Q: The target is a bacterial nucleotide modification associated domain-containing protein: MAVTLSRRAYEHARELINDGRFVFDERDAWSEHRPSAQQENEFIRLHGFVEYGRWYLGINDEKPEQTKGHYEFPYGDFSKVHRCGVVSAESRAGQYQHYDIESAVAHLHGMLDARKGAPAAKHAQPLPEERRAGPDIRRGDTIAVSAVHGPEHQAE

The starting design is a 74-residue minibinder: QKSKSLDLMKEALGKFLTIMKGFKNFSKKQKENVVKTIENFMKFLKKYRKPGKDTTPEEVLASLVYLLERRLKQ

This is the structural model for those sequences.
């Protein structure tokens, strides 16, 4: 069984991008933003493998569903889509000839490009300081991503 | 908005045209990669996207251009 595109994860990534939940980070910054093994483990402990799998564009049917190895090609940090993650996933999908995954990631990248800011980027608006009074994300409403075990499937 | 969507389409088409203007000068491998990339992307769209609800044409074209640019730099 080859690694195949997860429709659930692809749609989840599209939903996040459509909702503005993405980060335009530097293309080569994925090592800095990729969830750690601890963050992955904690996410799985809190939310289970069904939710975990929404964050990985590839499904490896050669691995058990209740293992991290079943899920490959991360694209975000369990909160937002990262451009550097999308770029990394596209590179790996192309290298291993996973054409459906590569195409899905390219589409995600095209969606990000369409939303990276207006050509009238001179209209980019910093949030007013009062907008900072709203972040209560520290209260446990947001999943505390404390474990990362991205699929290092190519590491063996 | 319609005018922003058209601007994005024009930009993506311009990049696509630049790629195609260079096509005859591509190596055999580059030509094969371009054709294969387009074929694979068409298969992807047929399999995973539905007309009229899923994505805008400008996003699709931008995505294809991005794939082609990456393939041609490799």
């Amino acid at each position: 069984m080859a690694v195949t595109l997860s429709r659930r994860a692809y749609e989840h990534a599209r939903e996040l991008i459509n909702d503005g939940r993405f980060v335009f980070d530097e293309r080569d910054a994925w090592s800095e933003h990729r969830p750690s093994a601890q963050q992955e483990n904690e996410f799985i402990r809190l939310h289970g493998f069904v939710e975990y799998g929404r964050w990985y564009l590839g499904i490896n049917d050669e691995k058990p569903e209740q293992t991290k190895g079943h899920y490959e090609f991360p694209y975000g940090d369990f909160s937002k889509v990262h451009r550097c993650g999308v770029v990394s996933a596209e590179s790996r999908a192309g290298q291993y000839q996973h054409y459906d995954i590569e195409s899905a990631v390219a589409h995600l990248h095209g969606m990000l490009d369409a939303r990276k800011g207006a050509p009238a980027a001179k209209h980019a608006q910093p949030l007013p300081e009062e907008r900072r009074a709203g972040p209560d994300i520290r209260r446990g409403d947001t999943i505390a991503v404390s474990a990362v075990h991205g699929p290092e499937h190519q590491a063996e | 908005q319609k005018s922003k969507s058209l601007d994005l389409m024009k930009e993506a088409l311009g990049k696509f045209l630049t790629i195609m203007k260079g096509f005859k000068n591509f190596s055999k491998k580059q030509k094969e990669n371009v054709v294969k990339t387009i074929e694979n992307f068409m298969k992807f769209l047929k399999k995973y996207r539905k007309p009229g609800k899923d994505t805008t044409p400008e996003e699709v074209l931008a995505s294809l251009v991005y794939l082609l640019e990456r393939r041609l730099k490799q």

How does it sit?

A: Its second and third helices and their connecting loop lie against the target's helices. Binder F44 and Y48 cover a patch around target L5, Y10 and D100, while binder K47, E59, R70 and R71 form salt bridges. All structures and binding outcomes here come from computation, not measurement.

Q: What do E59K and Y66F do?

A: The mutant is predicted to bind far worse, with no reliable placement. Binder E59 pairs with target R115, which lysine might repel, and phenylalanine lacks the hydroxyl that bonds to target E90 and H109.

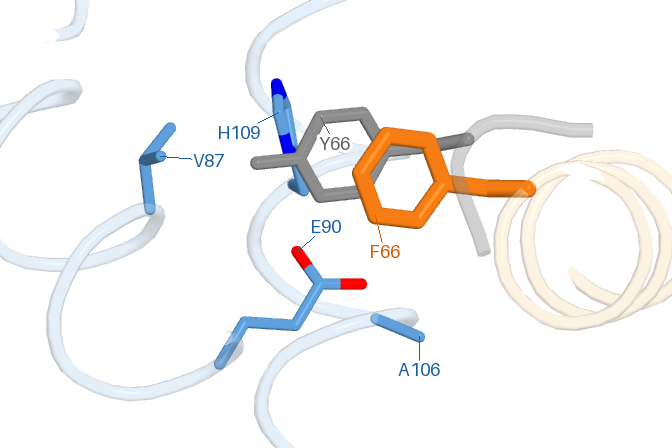
Y66F near target E90 and H109, with the old side chain gray, the new orange and target residues blue. The close-ups each come from a single predicted structure, whose polar contacts are dashed; the text counts only contacts that most of the models share.

Q: And Y48F, T55W and L67H?

A: This mutant scores below the start, and its position is uncertain. Possible costs include binder Y48's hydrogen bond to target D100 and binder L67's packing against target E102 and A106.

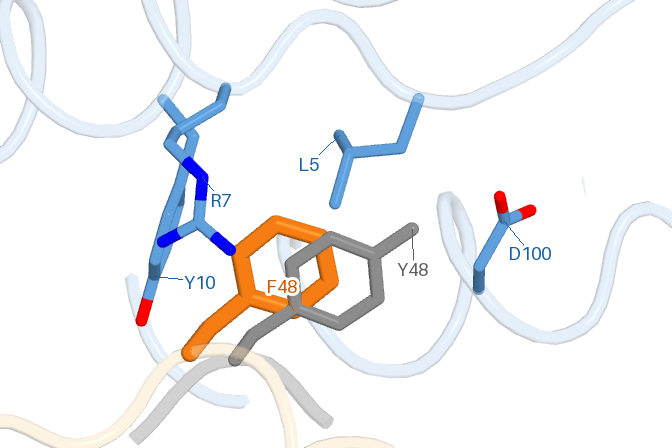
Y48F beside target L5, R7, Y10 and D100.

Q: What about K4E, F44D and R71F?

A: They are predicted to diminish binding sharply. No dependable pose emerges, but aspartate would bring negative charge beside target D100, and phenylalanine cannot keep binder R71's salt bridge to target E102.

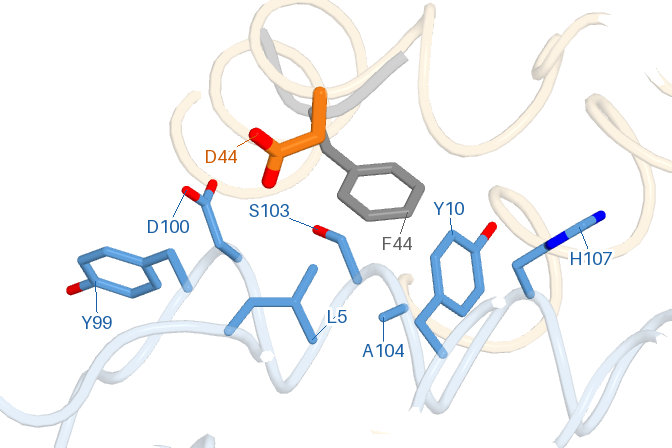
F44D, overlaid on the earlier pose, near target Y10 and D100.

Q: How do N40Q and T55V fare?

A: The pair is predicted to bind better and becomes the incumbent, the design that further swaps build on. The longer glutamine rests against target Y99, which asparagine only grazes, while valine keeps threonine's contact with target H107. Either could contribute.

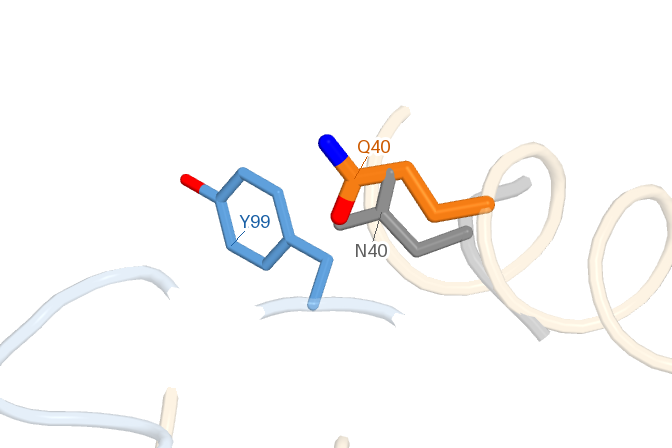
N40Q beside target Y99.

Q: What happens with F41I and S63E?

A: The mutant is a far poorer predicted binder, without a trustworthy pose. Binder F41 lies against target S103, and binder S63 bonds to the backbone of target A106, where glutamate may not fit.

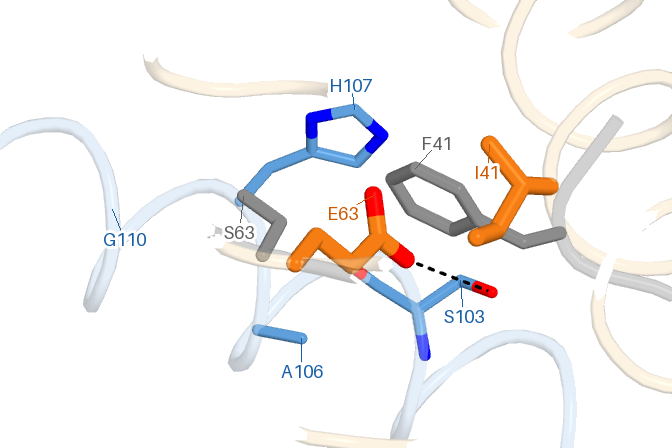
S63E and F41I near target S103 and A106.

Q: And K4Q, Y48E and E59D?

A: They score below the incumbent. Binder D59 keeps the bridge to target R115, and position 4 stays peripheral. Binder E48 pairs with target R7 but gives up tyrosine's contacts with target L5 and D100, perhaps a poor trade.

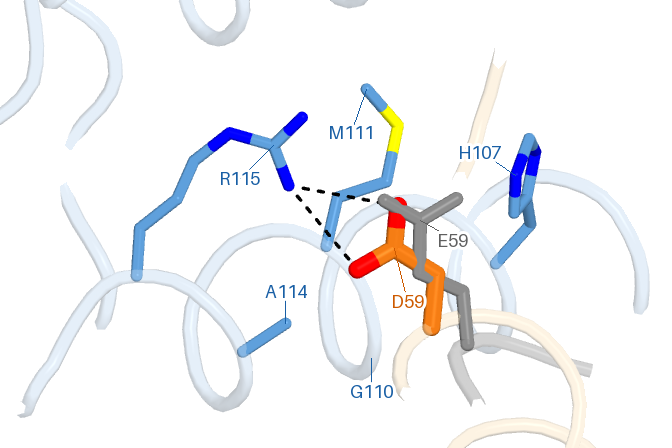
E59D near target M111 and R115.

Q: What do F41L and A62L bring?

A: They are predicted to boost binding, and both are kept. Binder L41 loses contact with target S103, but binder L62 covers target G110, D113 and A114, where alanine hardly reaches. Leucine plausibly fills the room that glycine leaves on the target helix.

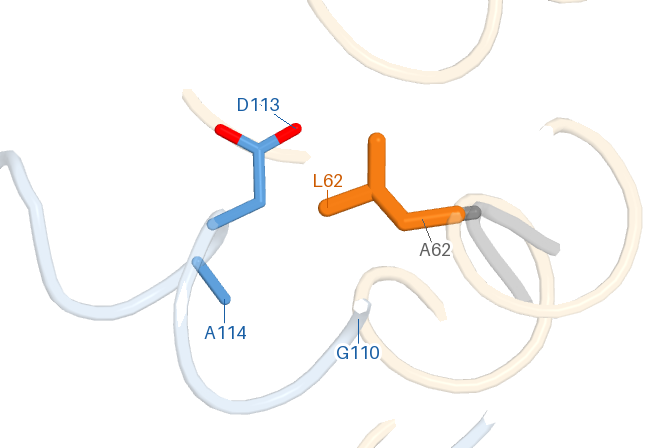
A62L beside target G110, D113 and A114.

Q: How about M42F and L61F?

A: The mutant scores about level with the incumbent, which stays. Neither position steadily touches the target, before or after.

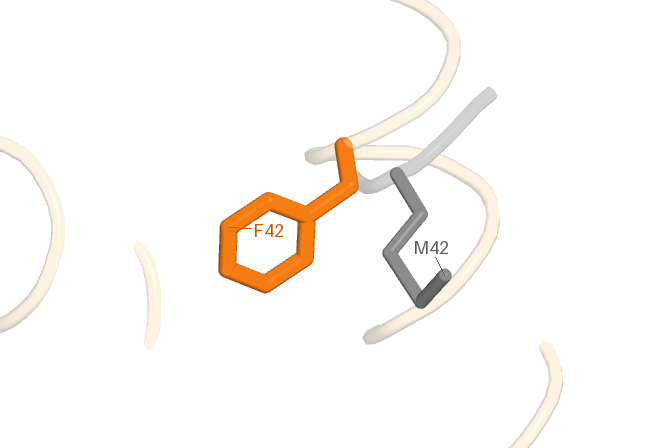
M42F, with no target residue near enough to draw.

Q: And L62K with Y66R?

A: This pair is predicted to bind much worse and cannot be placed reliably. Binder L62 and Y66 both lie against target G110 and D113, a surface that may suit leucine and an aromatic ring better than flexible, charged side chains.

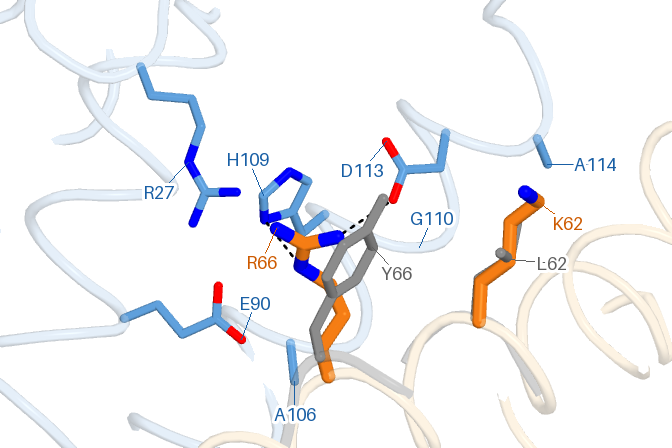
Y66R and L62K near target H109, G110 and D113.

Q: What comes of L41F, R49G and K50F?

A: The result is a poorer predicted binder. Binder K50's salt bridge to target E11 disappears, and the phenylalanine replacing it finds no steady partner. Binder F41 and G49 only brush the target, and glycine may loosen the loop.

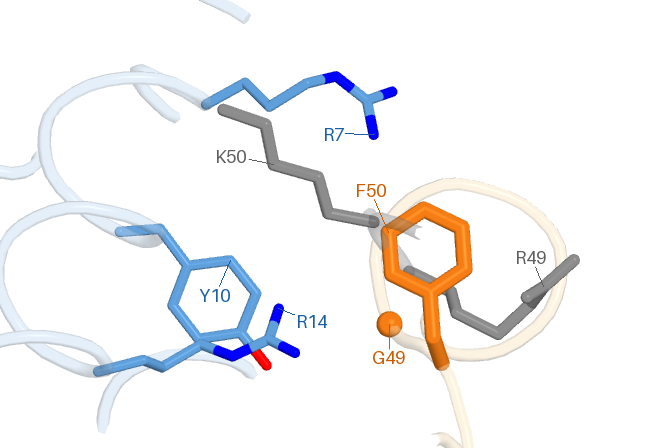
K50F and R49G near target R7, Y10 and R14, with the old binder overlaid on the new pose.

Q: And L8M, F44I and S63D?

A: They score far below the incumbent, leaving the pose unresolved. Isoleucine removes the ring that meets target Y10, and aspartate is ill suited to replace serine's hydrogen bond to the backbone of target A106.

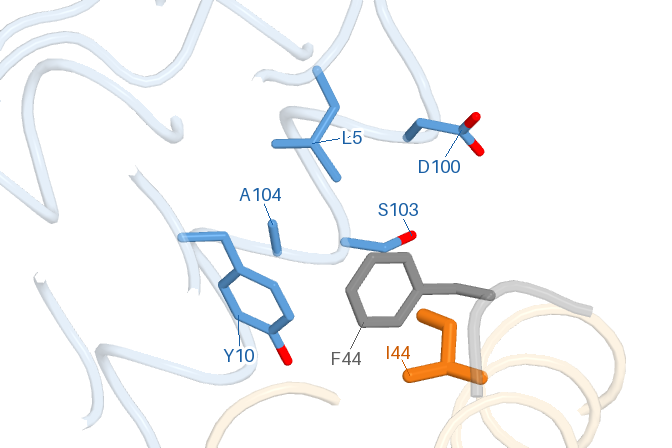
F44I, overlaid on the earlier pose, near target Y10, S103 and A104.

Q: What about K53R and V55R?

A: The mutant is predicted to bind far worse, and it docks differently. Position 53 changes partners from target E15 to D61, while position 55 leaves target H107 for the patch around Y10. Arginine may be too large for valine's original site.

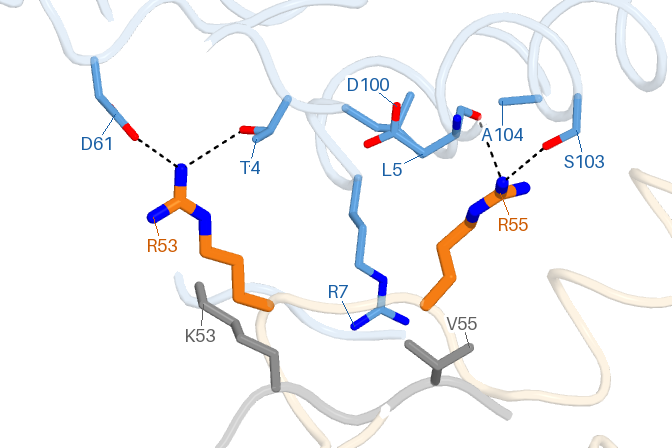
V55R and K53R near target L5, D61 and D100, with the old binder overlaid on the new pose.

Q: How do N33K, T37A and K50F do?

A: This mutant is a better predicted binder and becomes the incumbent. Binder F50 trades lysine's salt bridge for packing across target R7, Y10, E11 and R14, whose ring and long side chains offer nonpolar surface. Positions 33 and 37 make no steady contact, so F50 is the likeliest contributor, though it is not isolated. Its poorer showing alongside L41F and R49G suggests that context matters.

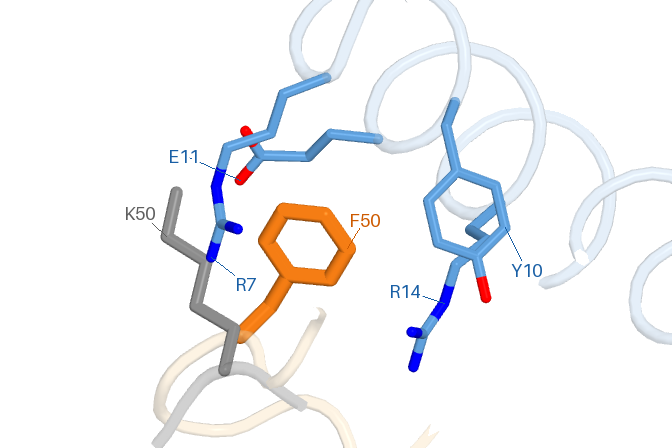
K50F beside target R7, Y10, E11 and R14.

Q: And F44K, F50E and K53Y?

A: They are predicted to diminish binding, and the pose shifts. Binder K44 gains a bridge to target D100, and binder Y53 meets target N18 and M111. However, position 50 loses its packing and puts a negative charge near target E11, which may outweigh those gains.

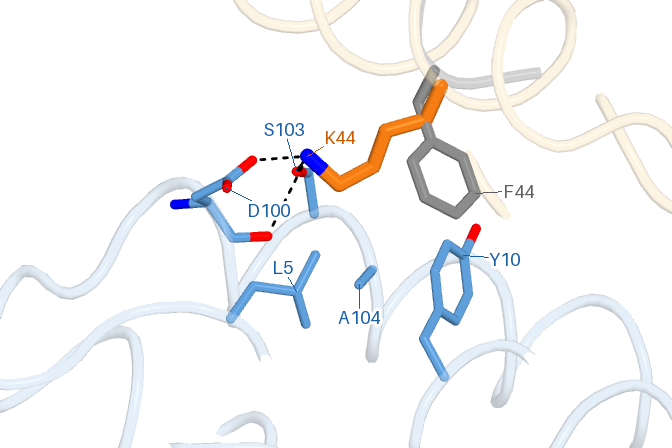
F44K near target D100 and S103, with the old binder overlaid on the new pose.

Q: What do Q1I and F44N do?

A: The pair scores far below the incumbent. In a shifted pose, binder I1 reaches target P119. Binder N44 bonds to target S103 but loses the packing against target L5, D100 and A104, suggesting that a hydrogen bond cannot replace the ring.

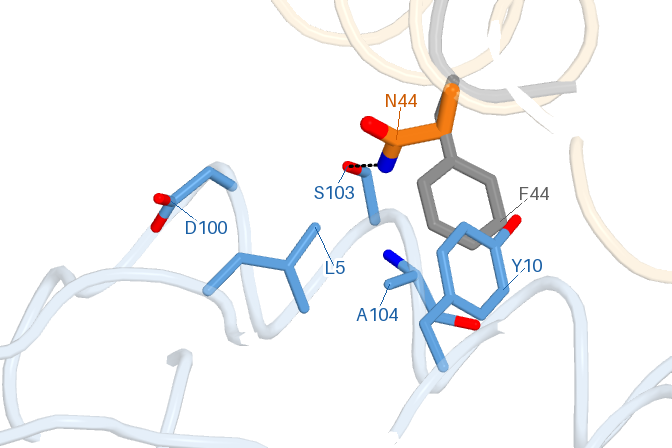
F44N near target Y10 and S103, with the old binder overlaid on the new pose.

Q: How about Q1S and Y48A?

A: This is a much poorer predicted binder. Position 1 has no steady contact either way, so the likely cause is losing tyrosine's broad packing and its hydrogen bond to target D100. Alanine merely grazes target R7.

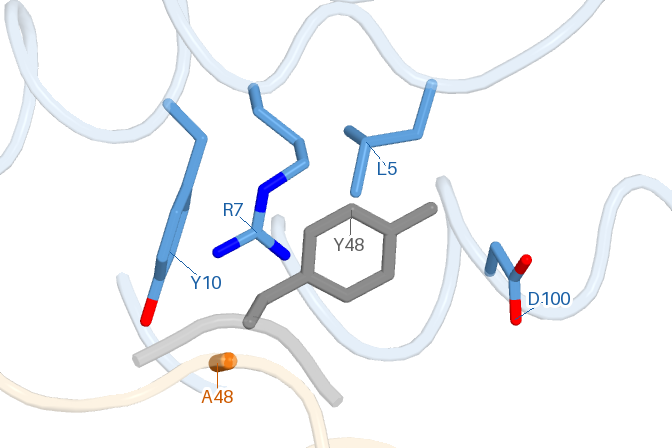
Y48A beside target L5, R7, Y10 and D100.

Q: And L8P with S63E?

A: They are predicted to diminish binding greatly, with no clear pose. Proline may disrupt the binder helix where L8 meets target A114, and glutamate may crowd the target helix that serine skims.

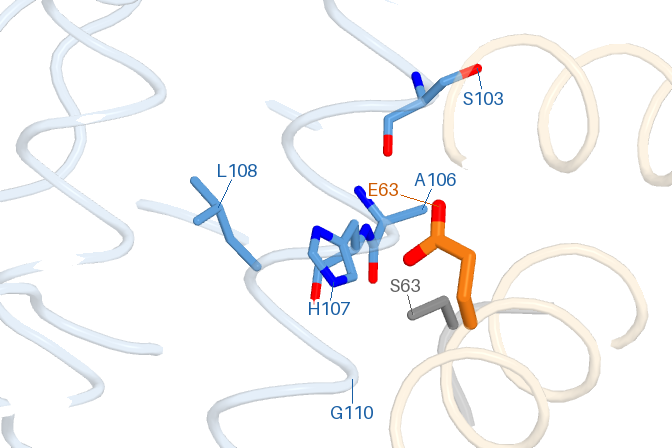
S63E, overlaid on the earlier pose, near target A106, H107 and G110.

Q: What about F50R and E59W?

A: The mutant scores far below the incumbent. Its placement is uncertain, but the swaps remove both the ring lying against target Y10 and the charge that pairs with target R115.

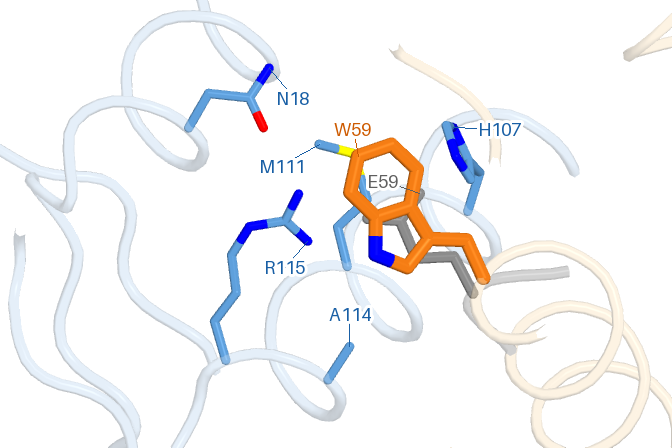
E59W, overlaid on the earlier pose, near target M111 and R115.

Q: Which design comes out best?

A: The one carrying N33K, T37A, N40Q, F41L, K50F, T55V and A62L, which is predicted to bind far better than the start, with a confidently modelled interface: QKSKSLDLMKEALGKFLTIMKGFKNFSKKQKEKVVKAIEQLMKFLKKYRFPGKDVTPEEVLLSLVYLLERRLKQ

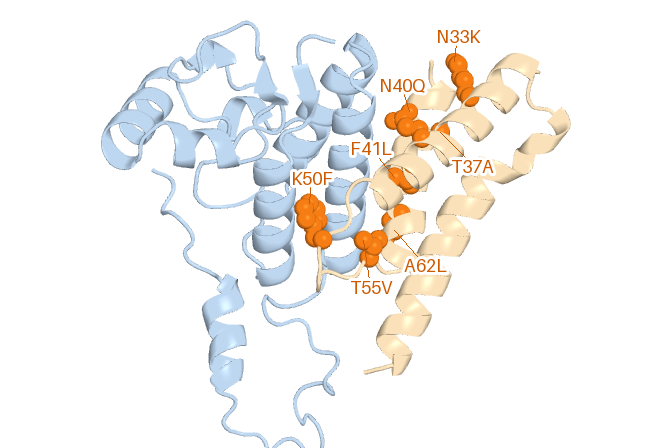
The final complex, with the target pale blue, the binder pale orange and side chains that differ from the start as orange spheres.

Q: What does this target want from a binder?

A: The predictions favor aromatic rings at binder positions 44, 48 and 50 around target Y10, with tyrosine at 48 also bonding to target D100. They favor leucine at 62 and tyrosine at 66 over target G110, glutamine at 40 against target Y99, a compact residue at 55 by target H107, a small one at 63, and an acid at 59 facing target R115.

They disfavor replacing the rings at 44 and 48, even for new salt bridges, as well as acids at 63 and positive charges at 55, 59, 62 or 66. Since every mutant combines swaps, each of these preferences remains an inference.